A nanobody against a DUF1353 protein from Pirellulaceae

The starting design was a 126-residue nanobody modelled against a DUF1353 domain-containing protein from Pirellulaceae. Every structure and binding outcome described here was computed, and none was measured.

Target sequence: MYRKRLYQLATLLVANISALGCTPDSLPPVPNTGIGQFEGTVVAQWSDNGREMILQQPISFVDSANKRWDAPAGSVVDGASIPSVFWSAIGGPFEGKYRNASVVHDVYCEEMTEPWENVHQMFYEACRSGGVAEAQSKIMYYAVYHFGPRWQMVSEADAPAIDQQAGVSVRRDRQGRHMARYQPVPPTVEEVEQIAEFVSDEAPTADQMRQMDREQLHRRPRRSDVTRSPAEYGQQGQPQQLERRTGRNLQRNMPQR

Starting nanobody: EVQLLESGGGEVQPGGSLRLSCAASGFTFHKHPLSWYRQAPGKQREWVSTILLLGPTEYAESVKGRFTISRDNAKNTLYLQMSSLRAEDTAVYYCAAHDQLNYFVPISSEENVKYWGQGTLVTVKP

Predicted starting complex, target first:
């Protein structure tokens, strides 16, 4: 309880020294609280085309391992790093709590300067640091890990052939590297419901969320597919009539890779 | 043809209750966030409430605790249960279906409204 406020006071002291013309790289690190901290606030305006936001001042996230994730002024974000169905399904009541995390995540998904796995894991921690409840943070982590953009450096020789593949684009990053970018097919509303059920029923760890791919998700029985009476839930617990839904909702053509 | 048809408006005494309904057709109802907006005479239209795909709801501060939004996807119908009505609740109430949302645009913004109803009048007598 007091640890966050103590660390906020220490952060404010460090920020004041920076205002006096010193660089913060010579200051003691912020103590690790088990979750990260944001520095700055989102101030942005629409681009001329009305489809993107341009940051007017920087925002940074310092994670629990003291790694700094910087979104500088001038960064362009379009909100595409998270499939919009997740915002429509669960995001509304917590819009303000997601904003800082979403901006930093979107910038890193655009810049591709870090491994995509690390960027999506940072988003999970950043959501918690912004005040998003654990269940909602897990749903959003699942969303970006399995349905968010992924990228890999490719050779100049391979870039043209890879750029022609469906669902893949190749572009140069700021260092001139050819980066192949893949965006999985967005989930259906039914899949988002299955994700929410998975998180609610099992309280999965991050590892368990990463391991539950799209094909496995489809194999899970839906609450709507199960019919049972209250009498089936005597003190023994397990219902005898839970049916498996083999083959019903699975598509052979929807691998996560 | 897309249609959003509001009903249930009328006259009511202060402190009374009304239930508005919005019957939807011509689009995939369950895939859209849904809202109520209202416009009092001589005023700009204002957001009242939103319900998301998996059930989360949000309300304008002026109606919290008095209004309840709900949806029935099997019947393609959106509802607004209004109670403890006041004179300032007098307005034309509009049903709306949104495009998909994102973290940039406030839930209350009309920018994401894809389909509008024609409205139903609620009058709370002085």
């Amino acid at each position: 309880m007091y640890r966050k406020r103590l660390y906020q006071l220490a952060t404010l002291l460090v920020a004041n020294i920076s205002a006096l013309g010193c660089t913060p790289d010579s200051l003691p690190p912020v103590p690790n609280t088990g979750i990260g901290q944001f520095e700055g606030t989102v101030v942005a305006q629409w681009s001329d085309n009305g489809r993107e936001m341009i940051l007017q001042q920087p925002i940074s996230f310092v994670d629990s391992a003291n790694k700094r994730w910087d979104a500088p002024a001038g960064s362009v974000v379009d909100g595409a790093s998270i499939p919009s169905v997740f915002w429509s399904a669960i995001g509304g009541p917590f819009e303000g709590k997601y904003r800082n995390a979403s901006v930093v995540h979107d910038v890193y998904c655009e810049e591709m300067t870090e491994p995509w796995e690390n960027v999506h894991q940072m988003f999970y921690e950043a959501c918690r640091s912004g005040g998003v409840a654990e269940a909602q943070s897990k749903i959003m982590y699942y969303a970006v890990y399995h349905f968010g953009p992924r990228w890999q450096m490719v050779s100049e020789a391979d870039a043209p052939a890879i750029d022609q593949q469906a669902g893949v684009s190749v572009r140069r990053d700021r260092q001139g590297r050819h980066m192949a970018r893949y965006q999985p097919v967005p989930p259906t509303v039914e899949e988002v419901e299955q994700i929410a059920e998975f998180v609610s029923d099992e309280a999965p760890t991050a590892d368990q969320m990463r391991q539950m791919d799209r094909e496995q998700l489809h194999r899970r029985p839906r609450r709507s597919d199960v019919t049972r009476s209250p009498a089936e839930y005597g003190q023994q617990g397990q219902p005898q009539q839970l049916e498996r839904r083999t083959g019903r909702n699975l598509q052979r053509n929807m691998p996560q890779r | 043809e897309v249609q959003l048809l509001e009903s249930g408006g009328g006259e009511v005494q202060p402190g009374g209750s009304l239930r508005l309904s919005c019957a939807a057709s011509g689009f995939t109802f369950h895939k859209h966030p849904l809202s109520w907006y209202r416009q009092a005479p001589g005023k700009q239209r204002e957001w009242v409430s939103t319900i998301l795909l998996l059930g989360p709801t949000e309300y304008a501060e002026s109606v919290k605790g008095r209004f309840t939004i709900s949806r029935d996807n099997a019947k393609n119908t959106l509802y607004l249960q209004m109670s403890s009505l006041r004179a300032e609740d007098t307005a034309v109430y509009y049903c709306a279906a949104h495009d998909q949302l994102n973290y940039f645009v406030p839930i209350s913004s009309e920018e994401n409204v894809k389909y509008w109803g024609q409205g139903t009048l609620v009058t709370v007598k002085p």

Numbering runs sequentially along each chain, without an antibody scheme. The nanobody sat across the target's helical stretch from S84 to I90. Its CDR2 residues L52, L53 and L54 covered target S88 to I90 and reached helical residues V189, V192 and E193. From CDR3, Y103 lay against target G79, W87 and S102, and F104 against a patch including W46, M53 and V77. Each trial altered the best nanobody so far, the parent sequence.

Trial 1, L to Y at position 101, was strongly disfavored by the calculation. L101 had hydrogen-bonded through its backbone to target S88, and the variant could not be placed reliably. Tyrosine has the same backbone groups, so that bond alone does not explain the loss.

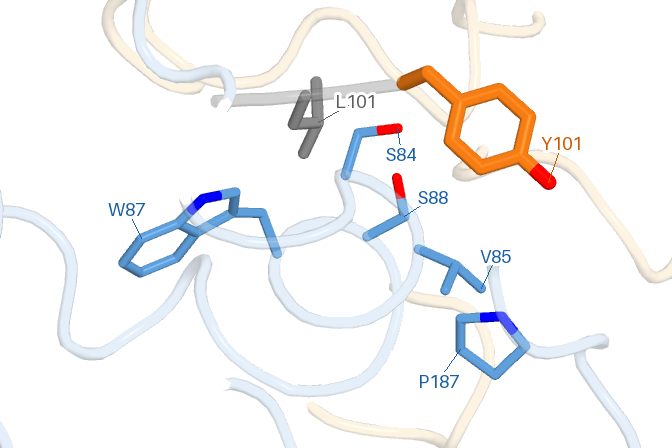
L to Y at position 101 near target W87 and S88, with the old side chain gray, the new one orange and target residues blue. These views use one predicted model apiece and draw its polar contacts as dashes; some don't hold up in repeat predictions, and the text doesn't count them.

In trial 2, L to Q at position 52 greatly reduced predicted binding. The leucine had rested against target S88, A89, I90 and G92, while glutamine gave no dependable pose. A polar amide may be costly to bury on this largely nonpolar surface.

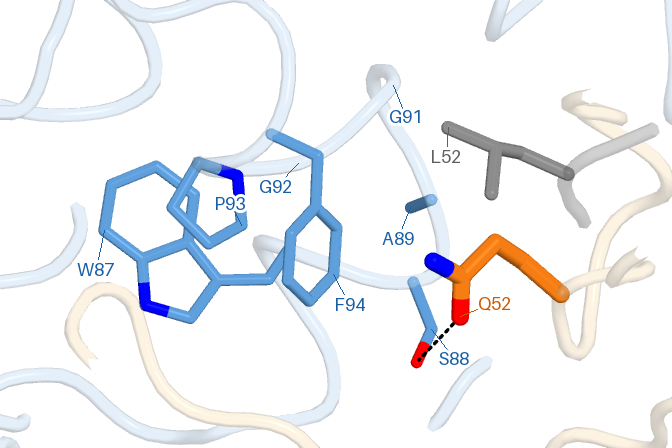
L to Q at position 52, with target S88, A89 and G92.

Trial 3 changed L to F at position 53 and was predicted to impair binding. L53 had made a main-chain hydrogen bond with target S88 and fitted against A89 and V189. The variant's placement was uncertain, though a rigid ring may suit that space less well than an aliphatic group.

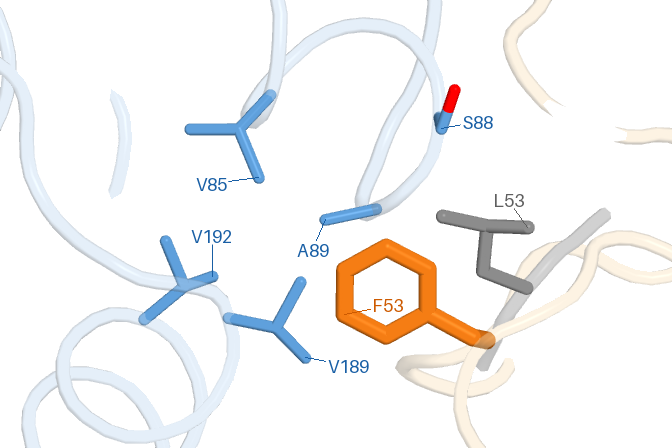
L to F at position 53, with target S88, A89 and V189.

The calculation strongly disfavored trial 4, L to G at position 101. With no reliable pose, the backbone bond to target S88 could not be assessed. Removing the side chain may have loosened CDR3, although the tyrosine result suggests that bulk alone is not enough.

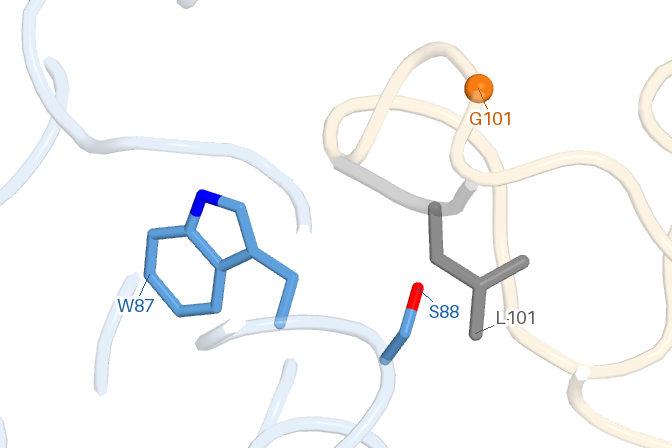
L to G at position 101, beside target W87 and S88.

Trial 5, L to R at position 54, was predicted to impair binding severely. Leucine had bridged target A89 and I90 on one side and V192 and E193 on the other. Arginine produced no convincing complex despite the nearby glutamate, suggesting that nonpolar packing matters more here than a possible charge pair.

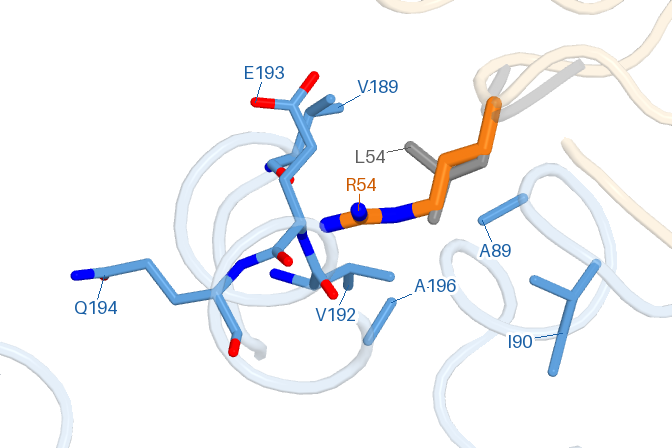
L to R at position 54, among target I90, V192 and E193.

Trial 6 combined Q to K at position 100 with Y to P at position 103, and predicted binding was reduced. Q100 had hydrogen-bonded to target S84, and Y103 to target D106 and the backbone of S102. No trustworthy pose emerged, and this trial alone could not apportion the loss.

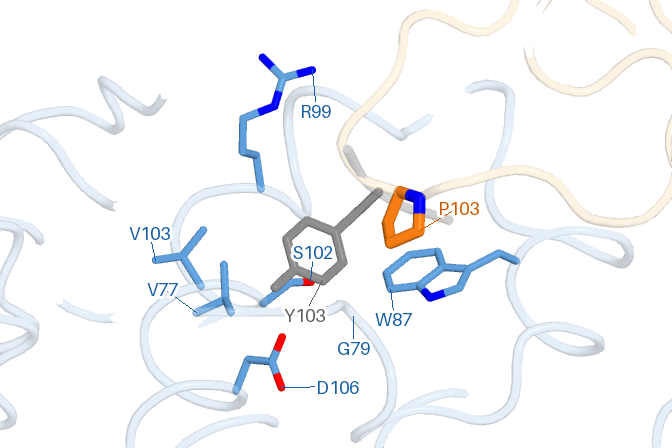
Y to P at position 103, with target W87, S102 and D106.

In trial 7, L to R at position 101 was strongly disfavored by the calculation. The arrangement that held the backbone against target S88 was again not recovered with confidence. Since aromatic, minimal and charged replacements all fared badly, leucine's moderate, nonpolar bulk may help seat the loop.

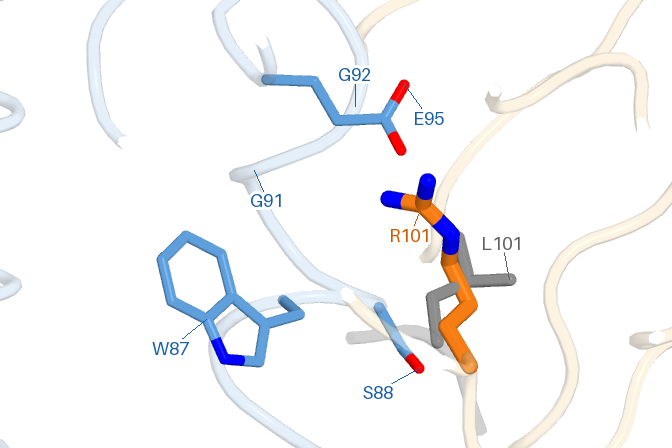
L to R at position 101, with target W87, S88 and E95.

Trial 8 paired L to Y at position 53 with N to I at position 102 and was predicted to impair binding. L53 had been tucked against target A89 and V189, whereas N102 only grazed W87 and E95. The variant had no clear placement. The result echoed phenylalanine at 53, but either substitution could have been responsible.

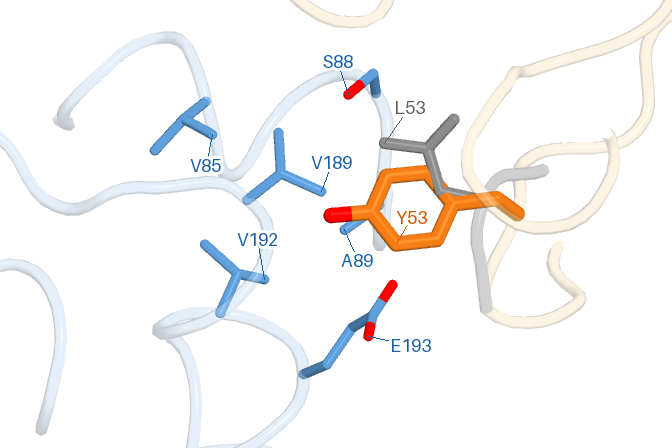
L to Y at position 53, with target S88, A89 and V189.

Trial 9, L to I at position 53 with E to H at position 58, reduced predicted binding. L53 had contacted target S88, A89 and V189, and E58 had merely brushed P93. Without a dependable model of the new contacts, neither change could be singled out.

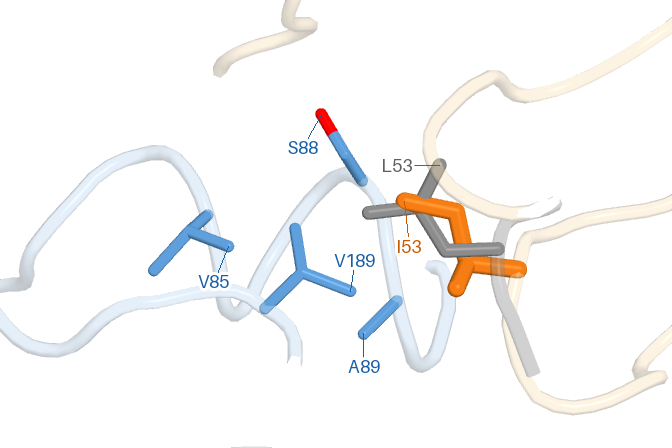
L to I at position 53, with target V85, S88, A89 and V189.

Trial 10 changed only E to L at position 58, which the calculation strongly disfavored. The variant had no reliable pose, and the glutamate's marginal contact with target P93 does not explain why. This sensitivity raised the possibility that position 58 had also contributed to the previous loss.

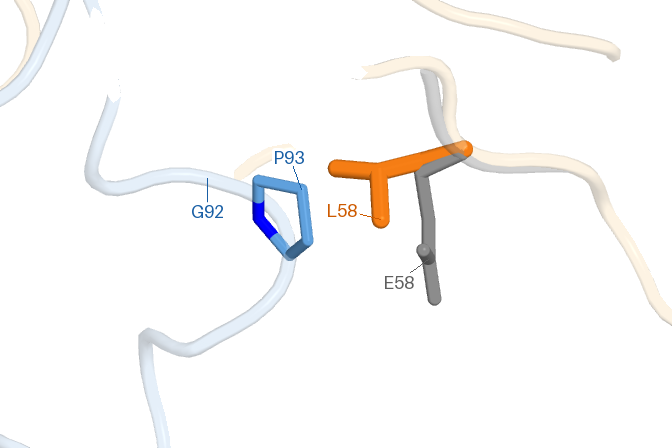
E to L at position 58, near target G92 and P93.

With T to F at position 57, in trial 11, predicted binding fell sharply. T57 had also only skimmed target P93, and the variant's position was uncertain. The contacts offer no explanation, though an effect on the shape of CDR2 is conceivable.

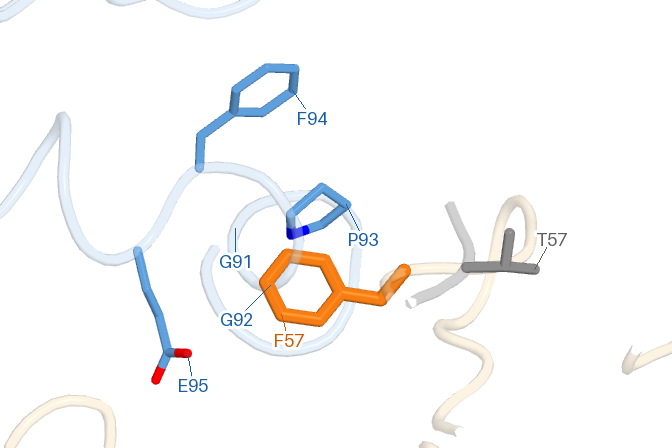
T to F at position 57, near target G92, P93 and F94.

Trial 12 made the substitution Y to P at position 103 alone and was predicted to impair binding. No credible pose was obtained. Proline lacks both the aromatic ring that lay on target W87 and a hydroxyl to offer D106, and it also restricts the backbone, any of which could matter.

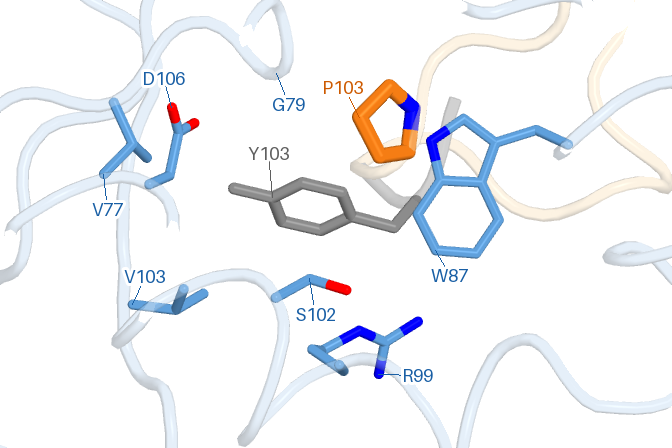
Y to P at position 103, with target G79, W87 and D106.

Trial 13, L to Y at position 52, was favored by the calculation and became the parent sequence. Where leucine had touched target S88, A89, I90 and G92, tyrosine lay against S88 and G91 in a shifted pose. Binder L101 gained packing against target W87 but lost its backbone bond to S88. Glycine leaves the main chain exposed, and a flat ring may cover it better than leucine or glutamine can.

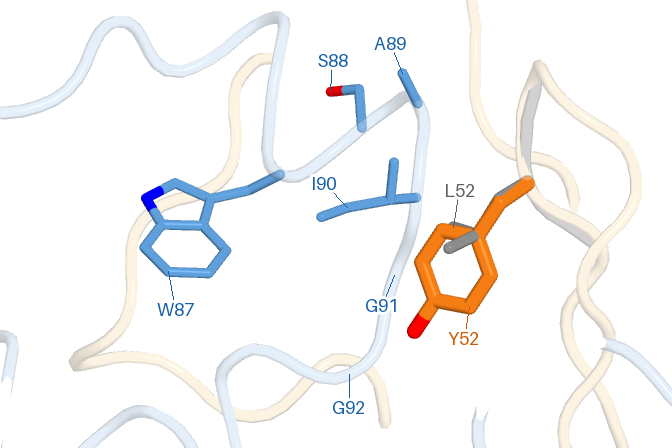
L to Y at position 52, with target S88, I90 and G91.

Trial 14 introduced Y to P at position 103 into this new parent sequence, and predicted binding was reduced. Tyrosine had contacted target G79, W87, S102 and V103 and hydrogen-bonded to D106. Proline instead met W87, P93 and F94 in a different pose, apparently unable to reach as far.

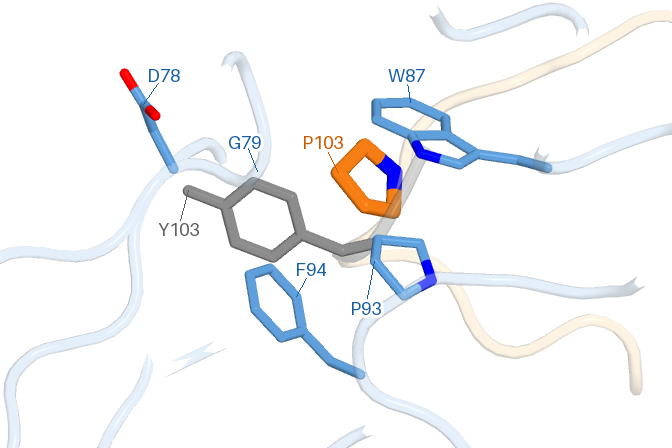
Y to P at position 103, with target W87, P93 and F94.

Trial 15, L to Y at position 53 with Y to M at position 103, was disfavored by the calculation. Y53 kept the leucine's contacts and added a hydrogen bond to the backbone of target V85. M103 still reached target S102, V103 and D106, but without the hydrogen bond to D106. The pose shifted, and binder K31 gained a salt bridge to target E190. These added polar contacts were not enough, and the cost cannot be assigned to either substitution alone.

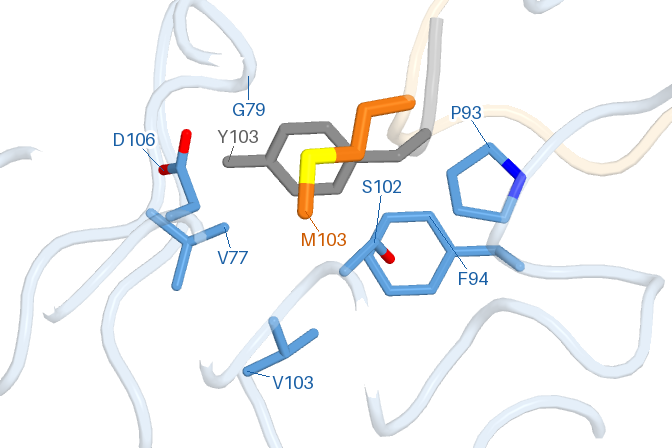
Y to M at position 103, with target V77, S102, V103 and D106.

In trial 16, L to I at position 53 with N to D at position 102 was predicted to improve binding, and both were kept. I53 retained the leucine's contacts and added a main-chain hydrogen bond with target A89. N102 had grazed target W87, while D102 made no consistent contact. As the pose shifted, binder H30 hydrogen-bonded to target E193, K31 paired with E190, and L54 reached A196, although Y103 lost its contact with V103 and its bond to D106. Closer engagement of the helical surface around E193 may explain the gain, but neither substitution was tested alone.

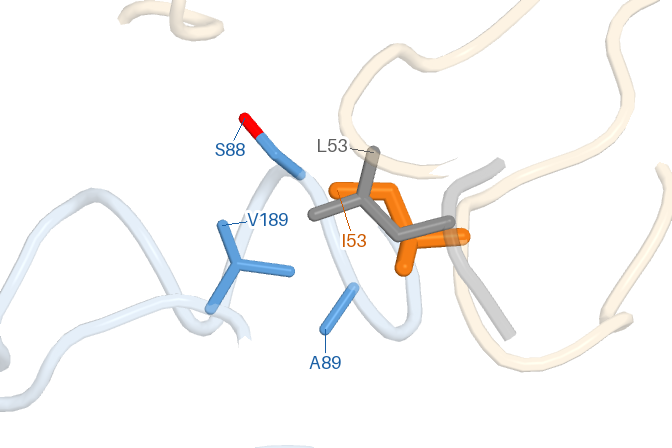
L to I at position 53, with target S88, A89 and V189.

The best design overall therefore carried Y52, I53 and D102. Its predicted binding was greatly improved over the start, with moderate confidence in the modelled interface.

Final nanobody: EVQLLESGGGEVQPGGSLRLSCAASGFTFHKHPLSWYRQAPGKQREWVSTIYILGPTEYAESVKGRFTISRDNAKNTLYLQMSSLRAEDTAVYYCAAHDQLDYFVPISSEENVKYWGQGTLVTVKP

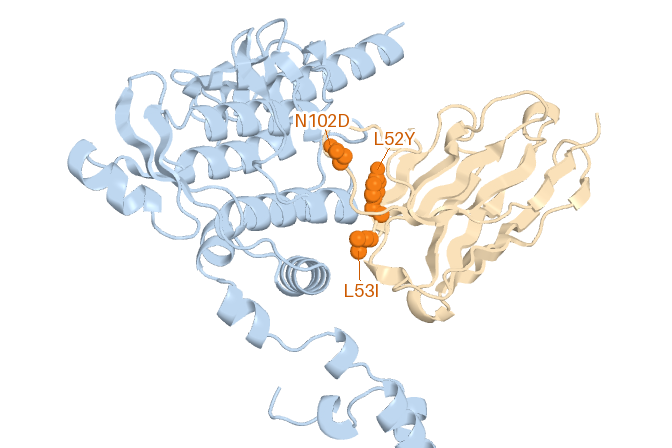
The final complex, with the target pale blue, the nanobody pale orange and side chains that differ from the start as orange spheres.

Against this target, the predictions favor a largely nonpolar CDR2 surface over target S88 to G91: tyrosine at binder position 52, an aliphatic side chain at 53 and leucine at 54, the latter two also making main-chain hydrogen bonds. Isoleucine at 53 was favored together with aspartate at 102. In CDR3 they favor leucine at 101 and tyrosine at 103, both against target W87. Binder F104 covers the patch around target W46, and binder H30 and K31 meet target E193 and E190, though these positions were never varied. The predictions argue against glutamine at 52, arginine at 54, proline at 103 and probably aromatic rings at 53. They also favor leaving L101, T57 and E58 alone, even though the last two hardly reached the target.